The target is the methanesulfonate monooxygenase ferredoxin subunit from Pseudomonadota: MNADDPTWSKLCSLAELKEDALHPMEIDGIPVLVVNGRDKRLVIPRSCPHMANSLAEGAFDGHVLTCTKHLWQWSIDEGGEPVGMAEAPLLCYETLESNGELFCRAATELKYEHEDDDA

The starting binder is a nanobody, numbered sequentially along its chain: QVQLVETGGGLVQAGGSLRLSCAASGNISSFYTVGWYRQAPGKQRELVAAIIRQGIIVYADSVQGRFTISRDNAKNAVYLQMNSLTPEDTAVYFCNAFDISSRRVGPEDNYWGQGTQVTVSS

Folding the sequences together gives this model.
């Protein structure tokens, strides 16, 4: 649990995160979304698991993240587990919190199956 | 068990209006999400409109500005006012309710009505 391990990159200070809010950020050129929930915090890709839509524009009440395009929803308290109509969980980056800082391990961007690149 | 019953469907000419109603056997205010989906022949079921517990309302792009979802907690009902109807709105419309209090993944967290047919003629 050592933030000095070179595989961890500092993403932000915890003091920068507003309660029950979504924070678009970037780690080493990889776009991510910090979901700062009431009881749990996740770092996820910005893409919706369903279709090419940004979760940064989603609805969030501190517990449930909703993609407002097709109303897929996830419980943040349960680590991004699908609820309601959602059929796939959120992918989550590994995180570490140390001395008021949030660290993330993102060697490559996590992508959903619908995001397969051509070429 | 929650039961949902839709009424108000029927045949209407293009440009017309219909109001769908969904009566619930459970307390509608306790559901995290209530809303309407529709399915036309040969198509996948798609979201039409929903109310999330915080009062946030979501509409499909294809119905924005023409359809209005509302609920009446005292009557334990959800409504869909459909204006400026076109033949592309022809579908079976389903009422849906979702209760996050169970915290379970799967179809038993969702309740569906039997559906009501809406047919829009040219």
């Amino acid at each position: 649990m050592n933030a000095d391990d070179p595989t961890w990159s500092k993403l932000c200070s915890l003091a920068e995160l507003k309660e029950d809010a979504l924070h678009p950020m970037e780690i080493d050129g990889i776009p991510v979304l910090v979901v700062n929930g009431r009881d749990k915090r996740l770092v996820i890709p910005r893409s919706c698991p369903h279709m090419a839509n940004s979760l940064a524009e989603g609805a969030f009440d501190g517990h449930v993240l909703t993609c407002t395009k097709h109303l897929w929803q996830w419980s943040i308290d349960e680590g991004g587990e699908p609820v309601g109509m959602a059929e796939a969980p959120l992918l989550c980056y590994e995180t570490l919190e140390s001395n008021g800082e949030l660290f993330c391990r993102a060697a490559t961007e996590l992508k959903y199956e619908h995001e397969d690149d051509d070429a | 068990q929650v039961q949902l019953v839709e009424t108000g469907g029927g045949l209407v000419q293009a440009g017309g209006s219909l109001r769908l109603s969904c009566a619930a056997s459970g307390n509608i205010s306790s559901f995290y999400t209530v809303g309407w989906y529709r399915q036309a022949p040969g198509k996948q079921r798609e979201l039409v409109a929903a109310i999330i517990r915080q009062g946030i309302i979501v509409y499909a792009d294809s119905v924005q500005g023409r359809f209005t979802i509302s609920r009446d907690n005292a009557k334990n009902a959800v409504y869909l006012q459909m204006n400026s109807l076109t033949p592309e709105d022809t579908a079976v419309y389903f009422c849906n309710a979702f209760d996050i209090s169970s915290r379970r993944v799967g179809p038993e967290d969702n309740y569906w009505g039997q559906g009501t047919q809406v047919t829009v003629s040219s």

The site centres on target strand residues V64, T66, L71, Q73 and S75, with loops contributing acidic D61, D77 and E78 and a nonpolar stretch from V83 to M85. The nanobody covers target L71 with CDR2 and framework L47, meets V64 and Q73 with CDR1, and reaches V83 and G84 with CDR3. All structures and effects here come from computational prediction, and real binding may differ.

The first candidate is Y32H+F98R+S102G. Binder Y32 hydrogen-bonds to target D61 and leans on V64, F98 lies against target V83 and G84, and S102 has no steady partner. The modelled interface improves, and all three mutations are carried forward. H32 keeps V64 and bonds to target Q73, R98 bonds to Q73 and the L71 backbone while touching M85, and the G102 backbone bonds to target S75. Binder R53 also gains a salt bridge to target D61. The new polar network probably helps, though this comparison cannot divide the credit.

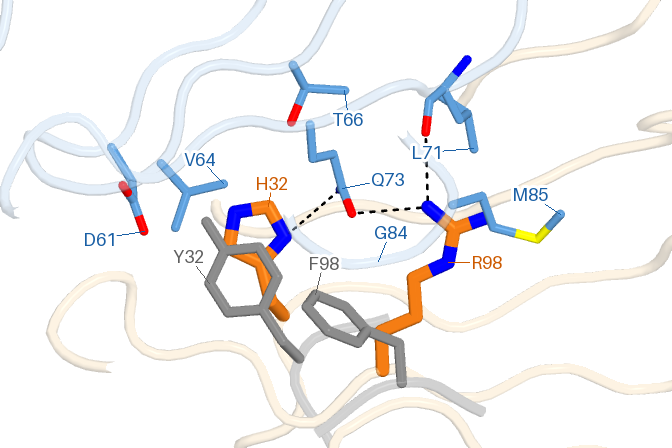
Y32H and F98R near target D61, V64, L71, Q73 and M85, with old side chains gray, new ones orange and target residues blue. Here and below, any dashes link polar atoms that lie close in one sampled model; only those that persist from model to model count as bonds in the text.

E108N changes a CDR3 glutamate that makes no lasting contact. It is predicted to improve binding and joins the running best. N108 settles against target V83, and binder R104 replaces V105 against target E78. Shedding a negative charge near an acidic surface may let the loop sit more comfortably.

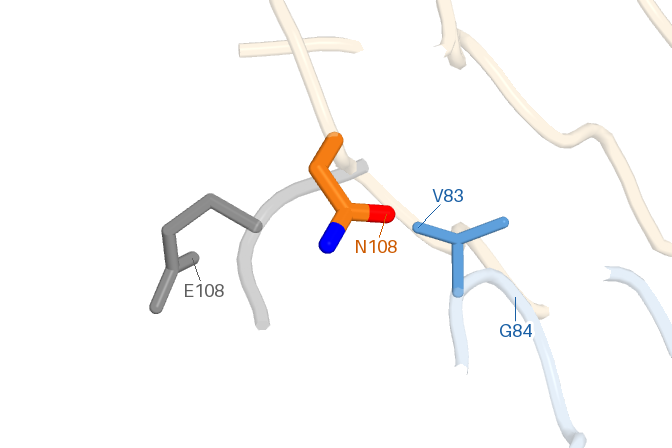
E108N beside target V83 and G84, with the old binder laid onto the new pose.

G102Y puts a ring on the CDR3 glycine whose backbone bonds to target S75. The candidate ranks lower. Tyrosine preserves that bond and reaches target H63 and D77, but binder Y37, A50 and I52 lose contact with target M85, L71 and A59, respectively. Accommodating the ring seems to shift the rest of the binder.

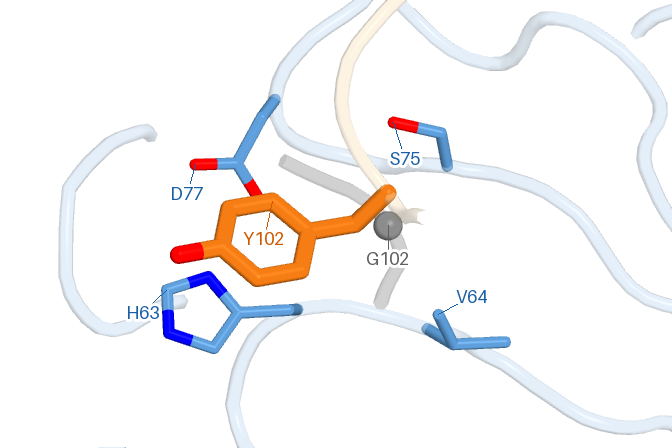
G102Y with target H63, V64, S75 and D77.

A50L+V58F+R98I alters two CDR2 residues resting on target L71, along with the arginine that bonds to the L71 backbone and Q73. This is a far poorer predicted binder. It cannot be placed on the target with confidence, so there are no contacts to interpret. Crowding around L71 and loss of the arginine's hydrogen bonds are both plausible causes.

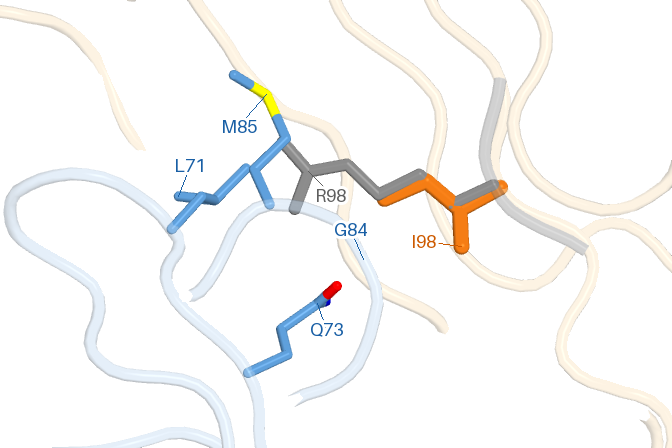
R98I near target L71, Q73, G84 and M85, with the variant laid onto the earlier design's pose.

V58G removes the CDR2 side chain lying against target T68 and L71. The modelled interface deteriorates sharply. Glycine only grazes target K69 and L71, and binder L47 and A50 also come away from L71. The valine appears to support a whole hydrophobic cluster around that leucine.

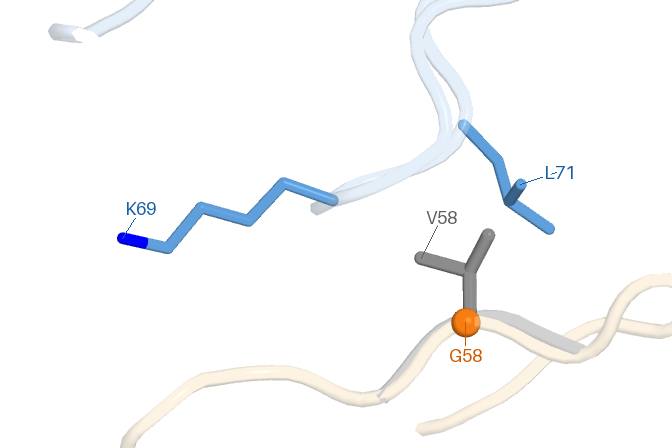
V58G beside target K69 and L71, with the old binder laid onto the new pose.

H32L replaces the CDR1 histidine, which in the running best touches target V64 and hydrogen-bonds to target D61. The candidate ranks far lower, and no reliable binding mode emerges. Leucine could suit V64, but its side chain cannot hydrogen-bond, which probably matters beside an aspartate and a glutamine.

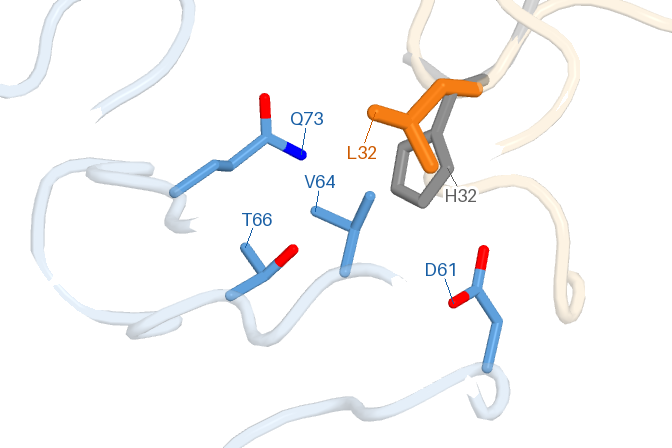
H32L with target D61, V64, T66 and Q73.

I52V shortens by one carbon a CDR2 residue that contacts target A59, T66 and L71. It is predicted to impair binding severely. Valine merely brushes T66, L71 and Q73, and over in CDR3, N108 leaves target V83. Both side chains are hydrophobic and branched, so the difference is probably one of reach.

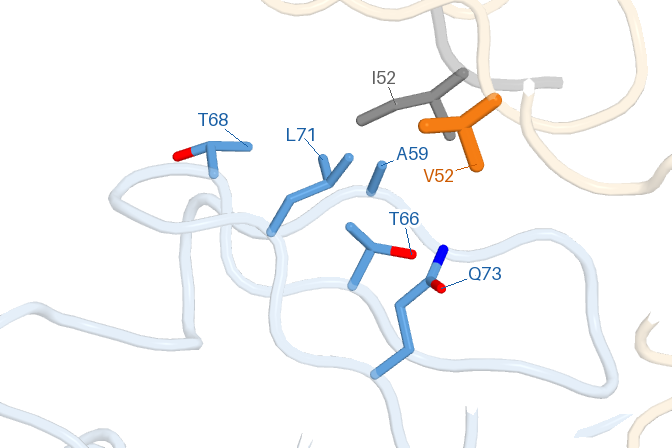
I52V among target A59, T66, T68, L71 and Q73.

Q54V exchanges a CDR2 glutamine that rests against target D61. The result is a poorer predicted binder. Valine still touches the aspartate, and binder R103 gains salt bridges to target D39 and D77, but I52 loses target L71 and I100 loses target Q73. Charge pairs at the rim apparently do not make up for looser central packing.

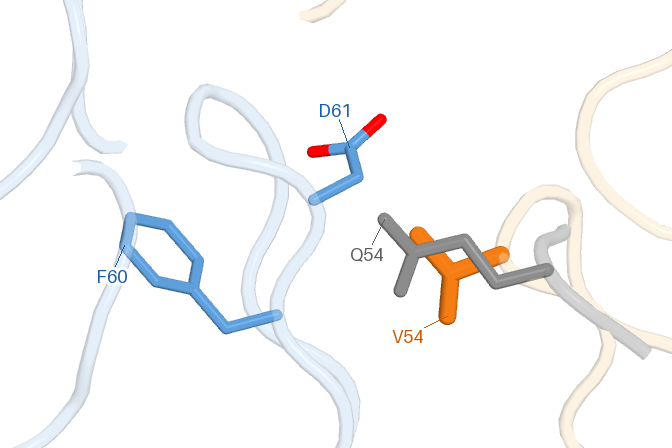
Q54V beside target F60 and D61.

G102Q gives a flexible polar side chain to the glycine bonded to target S75. The modelled interface deteriorates markedly. Glutamine lies against target H63, but the S75 bond disappears, as does the bond from binder R103 to H63. A side chain here may keep the backbone from approaching the strand.

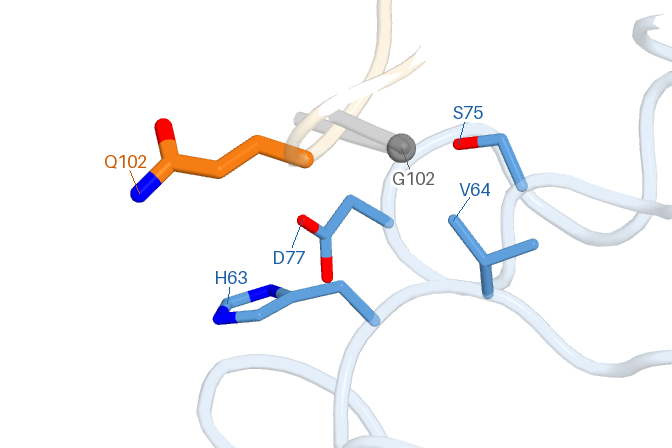
G102Q with target H63, V64, S75 and D77.

R53D reverses the charge of the CDR2 arginine that forms a salt bridge with target D61. This candidate ranks lower. Two carboxylates now sit close together, and binder R103 loses its hold on target H63. Repulsion is the likely cause.

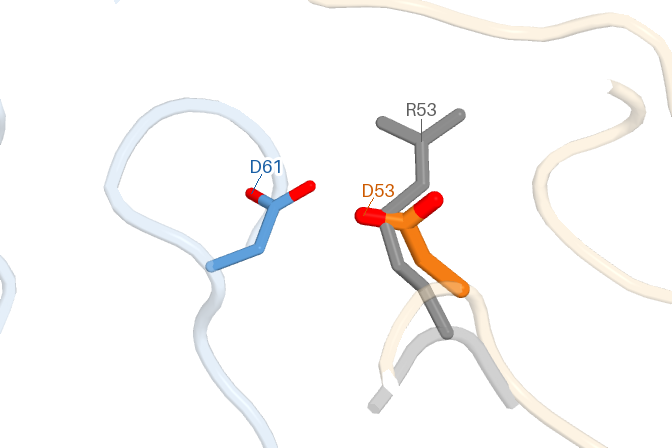
R53D next to target D61.

I52G removes the side chain spanning target A59, T66 and L71. The mutation is predicted to impair binding greatly, and the nanobody's placement becomes uncertain. Taken with the valine result, this suggests that the patch needs isoleucine's full nonpolar bulk.

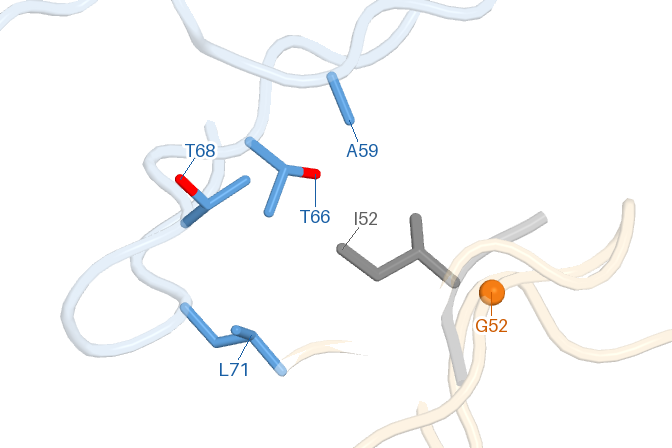
I52G near target A59, T66, T68 and L71, with the variant laid onto the earlier design's pose.

N108Y enlarges the CDR3 residue that meets target V83. It makes a much poorer predicted binder. Tyrosine finds no stable partner, while binder R103 loses its bond to target H63 and R104 leaves target E78. The ring probably cannot fit where asparagine sits, however well it might suit a valine chemically.

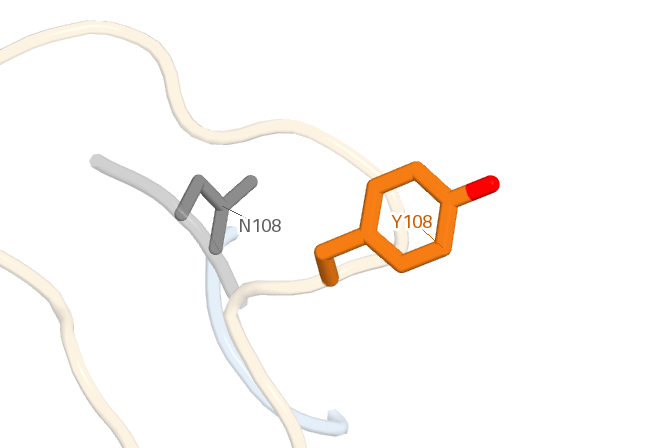
N108Y, with the old binder laid onto the new pose and no target residue close enough to draw.

G102K introduces a positive charge where the binder backbone bonds to target S75. The candidate ranks far lower. Despite the acidic residues nearby, lysine engages nothing steadily, the S75 bond is lost, and binder R104 parts from target E78. As with glutamine, the side chain seems to displace the loop.

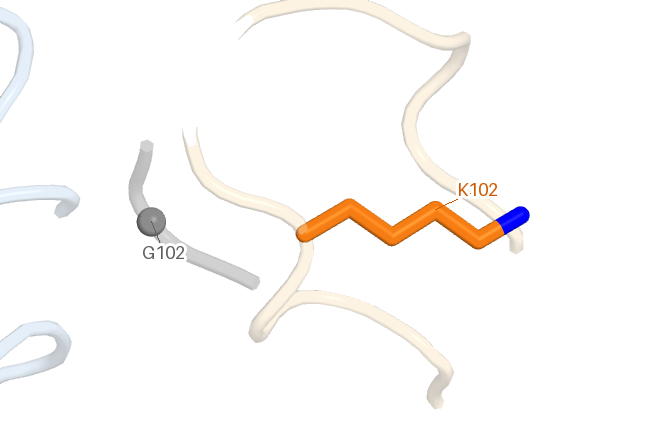
G102K, with the old binder laid onto the new pose and no target residue within drawing range.

H32N+I56M+V58N changes binder H32, which meets target D61 and V64, I56, which touches target A59, and V58, which covers target T68 and L71. The modelled interface deteriorates greatly. M56 retains A59, and N58 retains both partners while adding a bond to the T68 backbone, but N32 hardly reaches target D61. The weakened CDR1 contact or a polar group beside L71 could be responsible, and the effects cannot be separated.

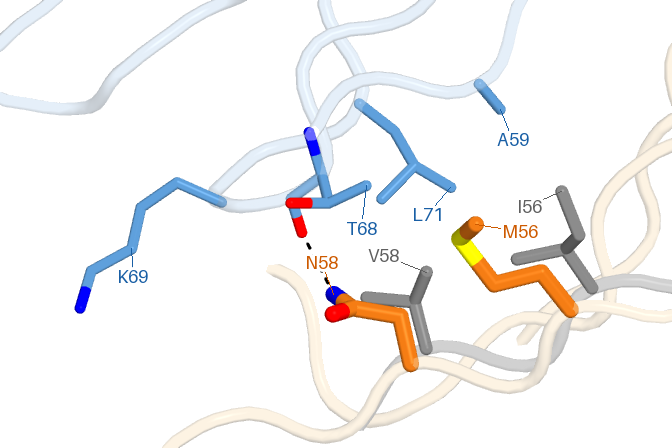
V58N and I56M with target A59, T68, K69 and L71.

R53L puts a neutral side chain in place of the arginine that lies along target D61 and pairs with its charge. It is predicted to improve binding and is carried forward. Leucine still rests against the aspartate, so the salt bridge appears dispensable, even though a like charge here is unfavorable. The contacts do not explain the gain, since binder A50 loses target L71 and I52 loses target A59 and T66.

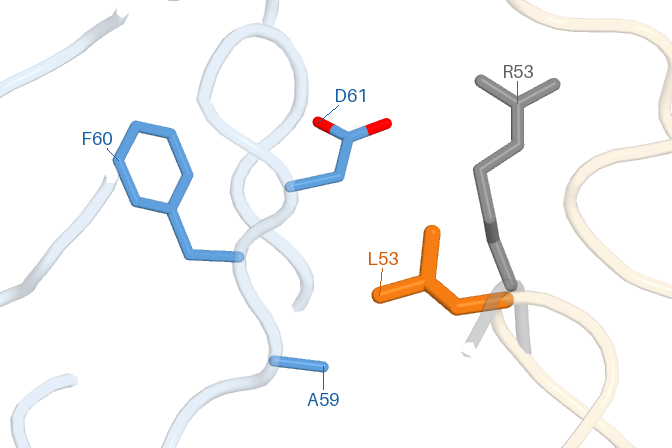
R53L beside target A59, F60 and D61.

R98F restores the starting residue where arginine bonds to target Q73 and the L71 backbone and touches M85. The candidate ranks far below the new running best. Phenylalanine contacts target Q73, V83 and G84 but cannot make those bonds, and binder G102 and R103 let go of target S75 and H63. This reversion isolates R98 as important in the present design, probably because its hydrogen bonds position CDR3.

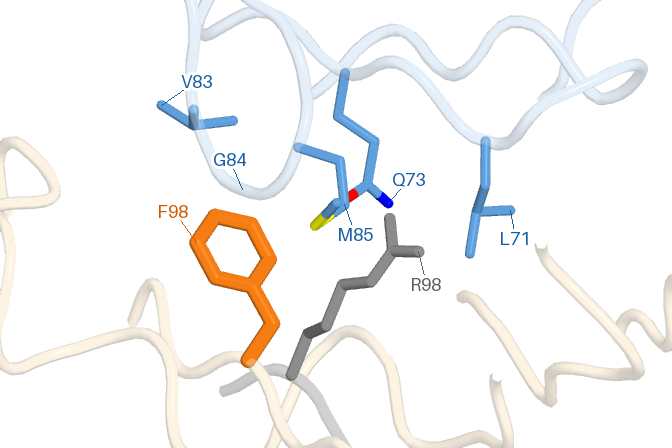
R98F among target L71, Q73, V83, G84 and M85.

I100S makes a small polar residue of the CDR3 isoleucine lying against target Q73. This is a far poorer predicted binder. Serine only skims target V64, while binder H32 loses V64, and V58 and R98 lose contacts with target L71. The isoleucine's bulk likely braces the middle of the interface.

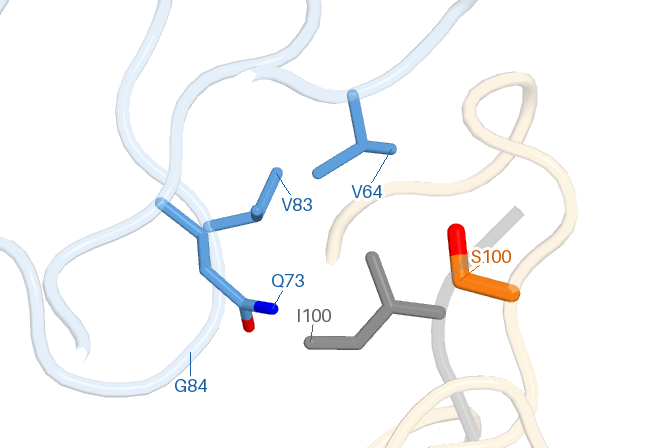
I100S with target V64, Q73, V83 and G84.

S101V+G102R+N108T lies wholly in CDR3, where S101 lightly touches target H63 and V64, G102 bonds to target S75, and N108 meets target V83. The combination is predicted to impair binding strongly. R102 keeps the backbone bond, contacts target H63 and D77 and forms a salt bridge with D39. However, V101 and T108 have no steady partners, and binder R103 and R104 lose target H63 and E78. The new arginine may gain its contacts at its neighbours' expense, though no single mutation can be blamed.

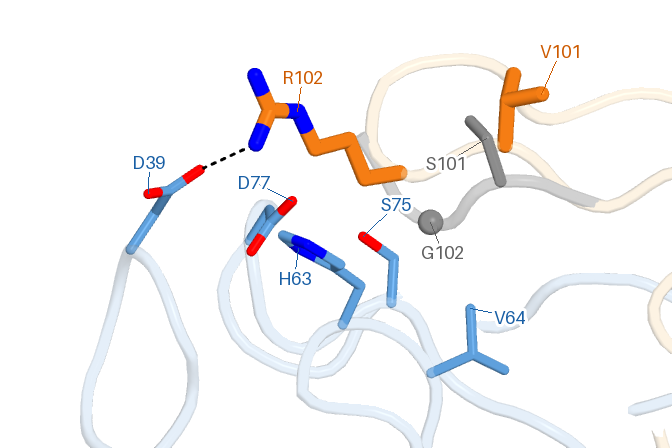
G102R and S101V near target D39, H63, V64, S75 and D77.

The best design overall is Y32H+R53L+F98R+S102G+E108N, which ranks far higher than the start and has a confidently predicted interface: QVQLVETGGGLVQAGGSLRLSCAASGNISSFHTVGWYRQAPGKQRELVAAIILQGIIVYADSVQGRFTISRDNAKNAVYLQMNSLTPEDTAVYFCNARDISGRRVGPNDNYWGQGTQVTVSS

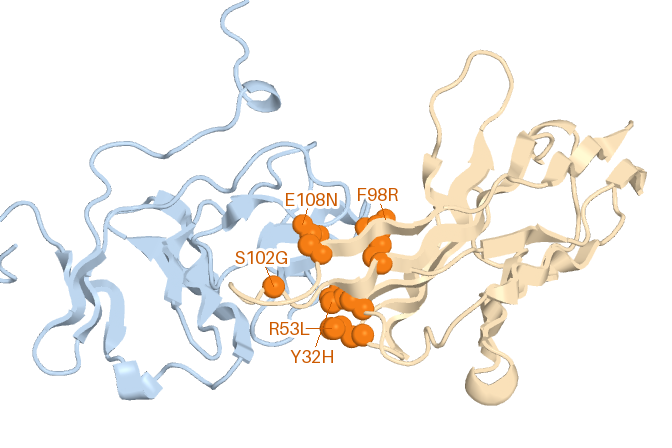
The whole final complex, with the target pale blue, the binder pale orange and side chains that differ from the start as orange spheres.

The predictions favor a binder that surrounds target L71 with well-fitted aliphatic side chains, namely L47, I52 and V58, and sets I100 against target Q73. Shrinking binder position 52, 58 or 100 is very costly. Beside that packing, they favor hydrogen-bonding partners for Q73: H32, T33 and R98, the last also reaching the L71 backbone. Leucine at 32 and phenylalanine at 98 are poor substitutes. Framework Y37 and W112 cover target M85, and binder D61 pairs with target K69, although these positions are untested by mutation.

Around this core, the predictions favor glycine at binder position 102, where the backbone meets target S75, asparagine at 108 against target V83, and leucine at 53 with glutamine retained at 54 near target D61. They disfavor an acid facing that aspartate, bulky residues at 102 or 108, and extra salt bridges at the rim that come with a loss of existing packing and hydrogen bonds.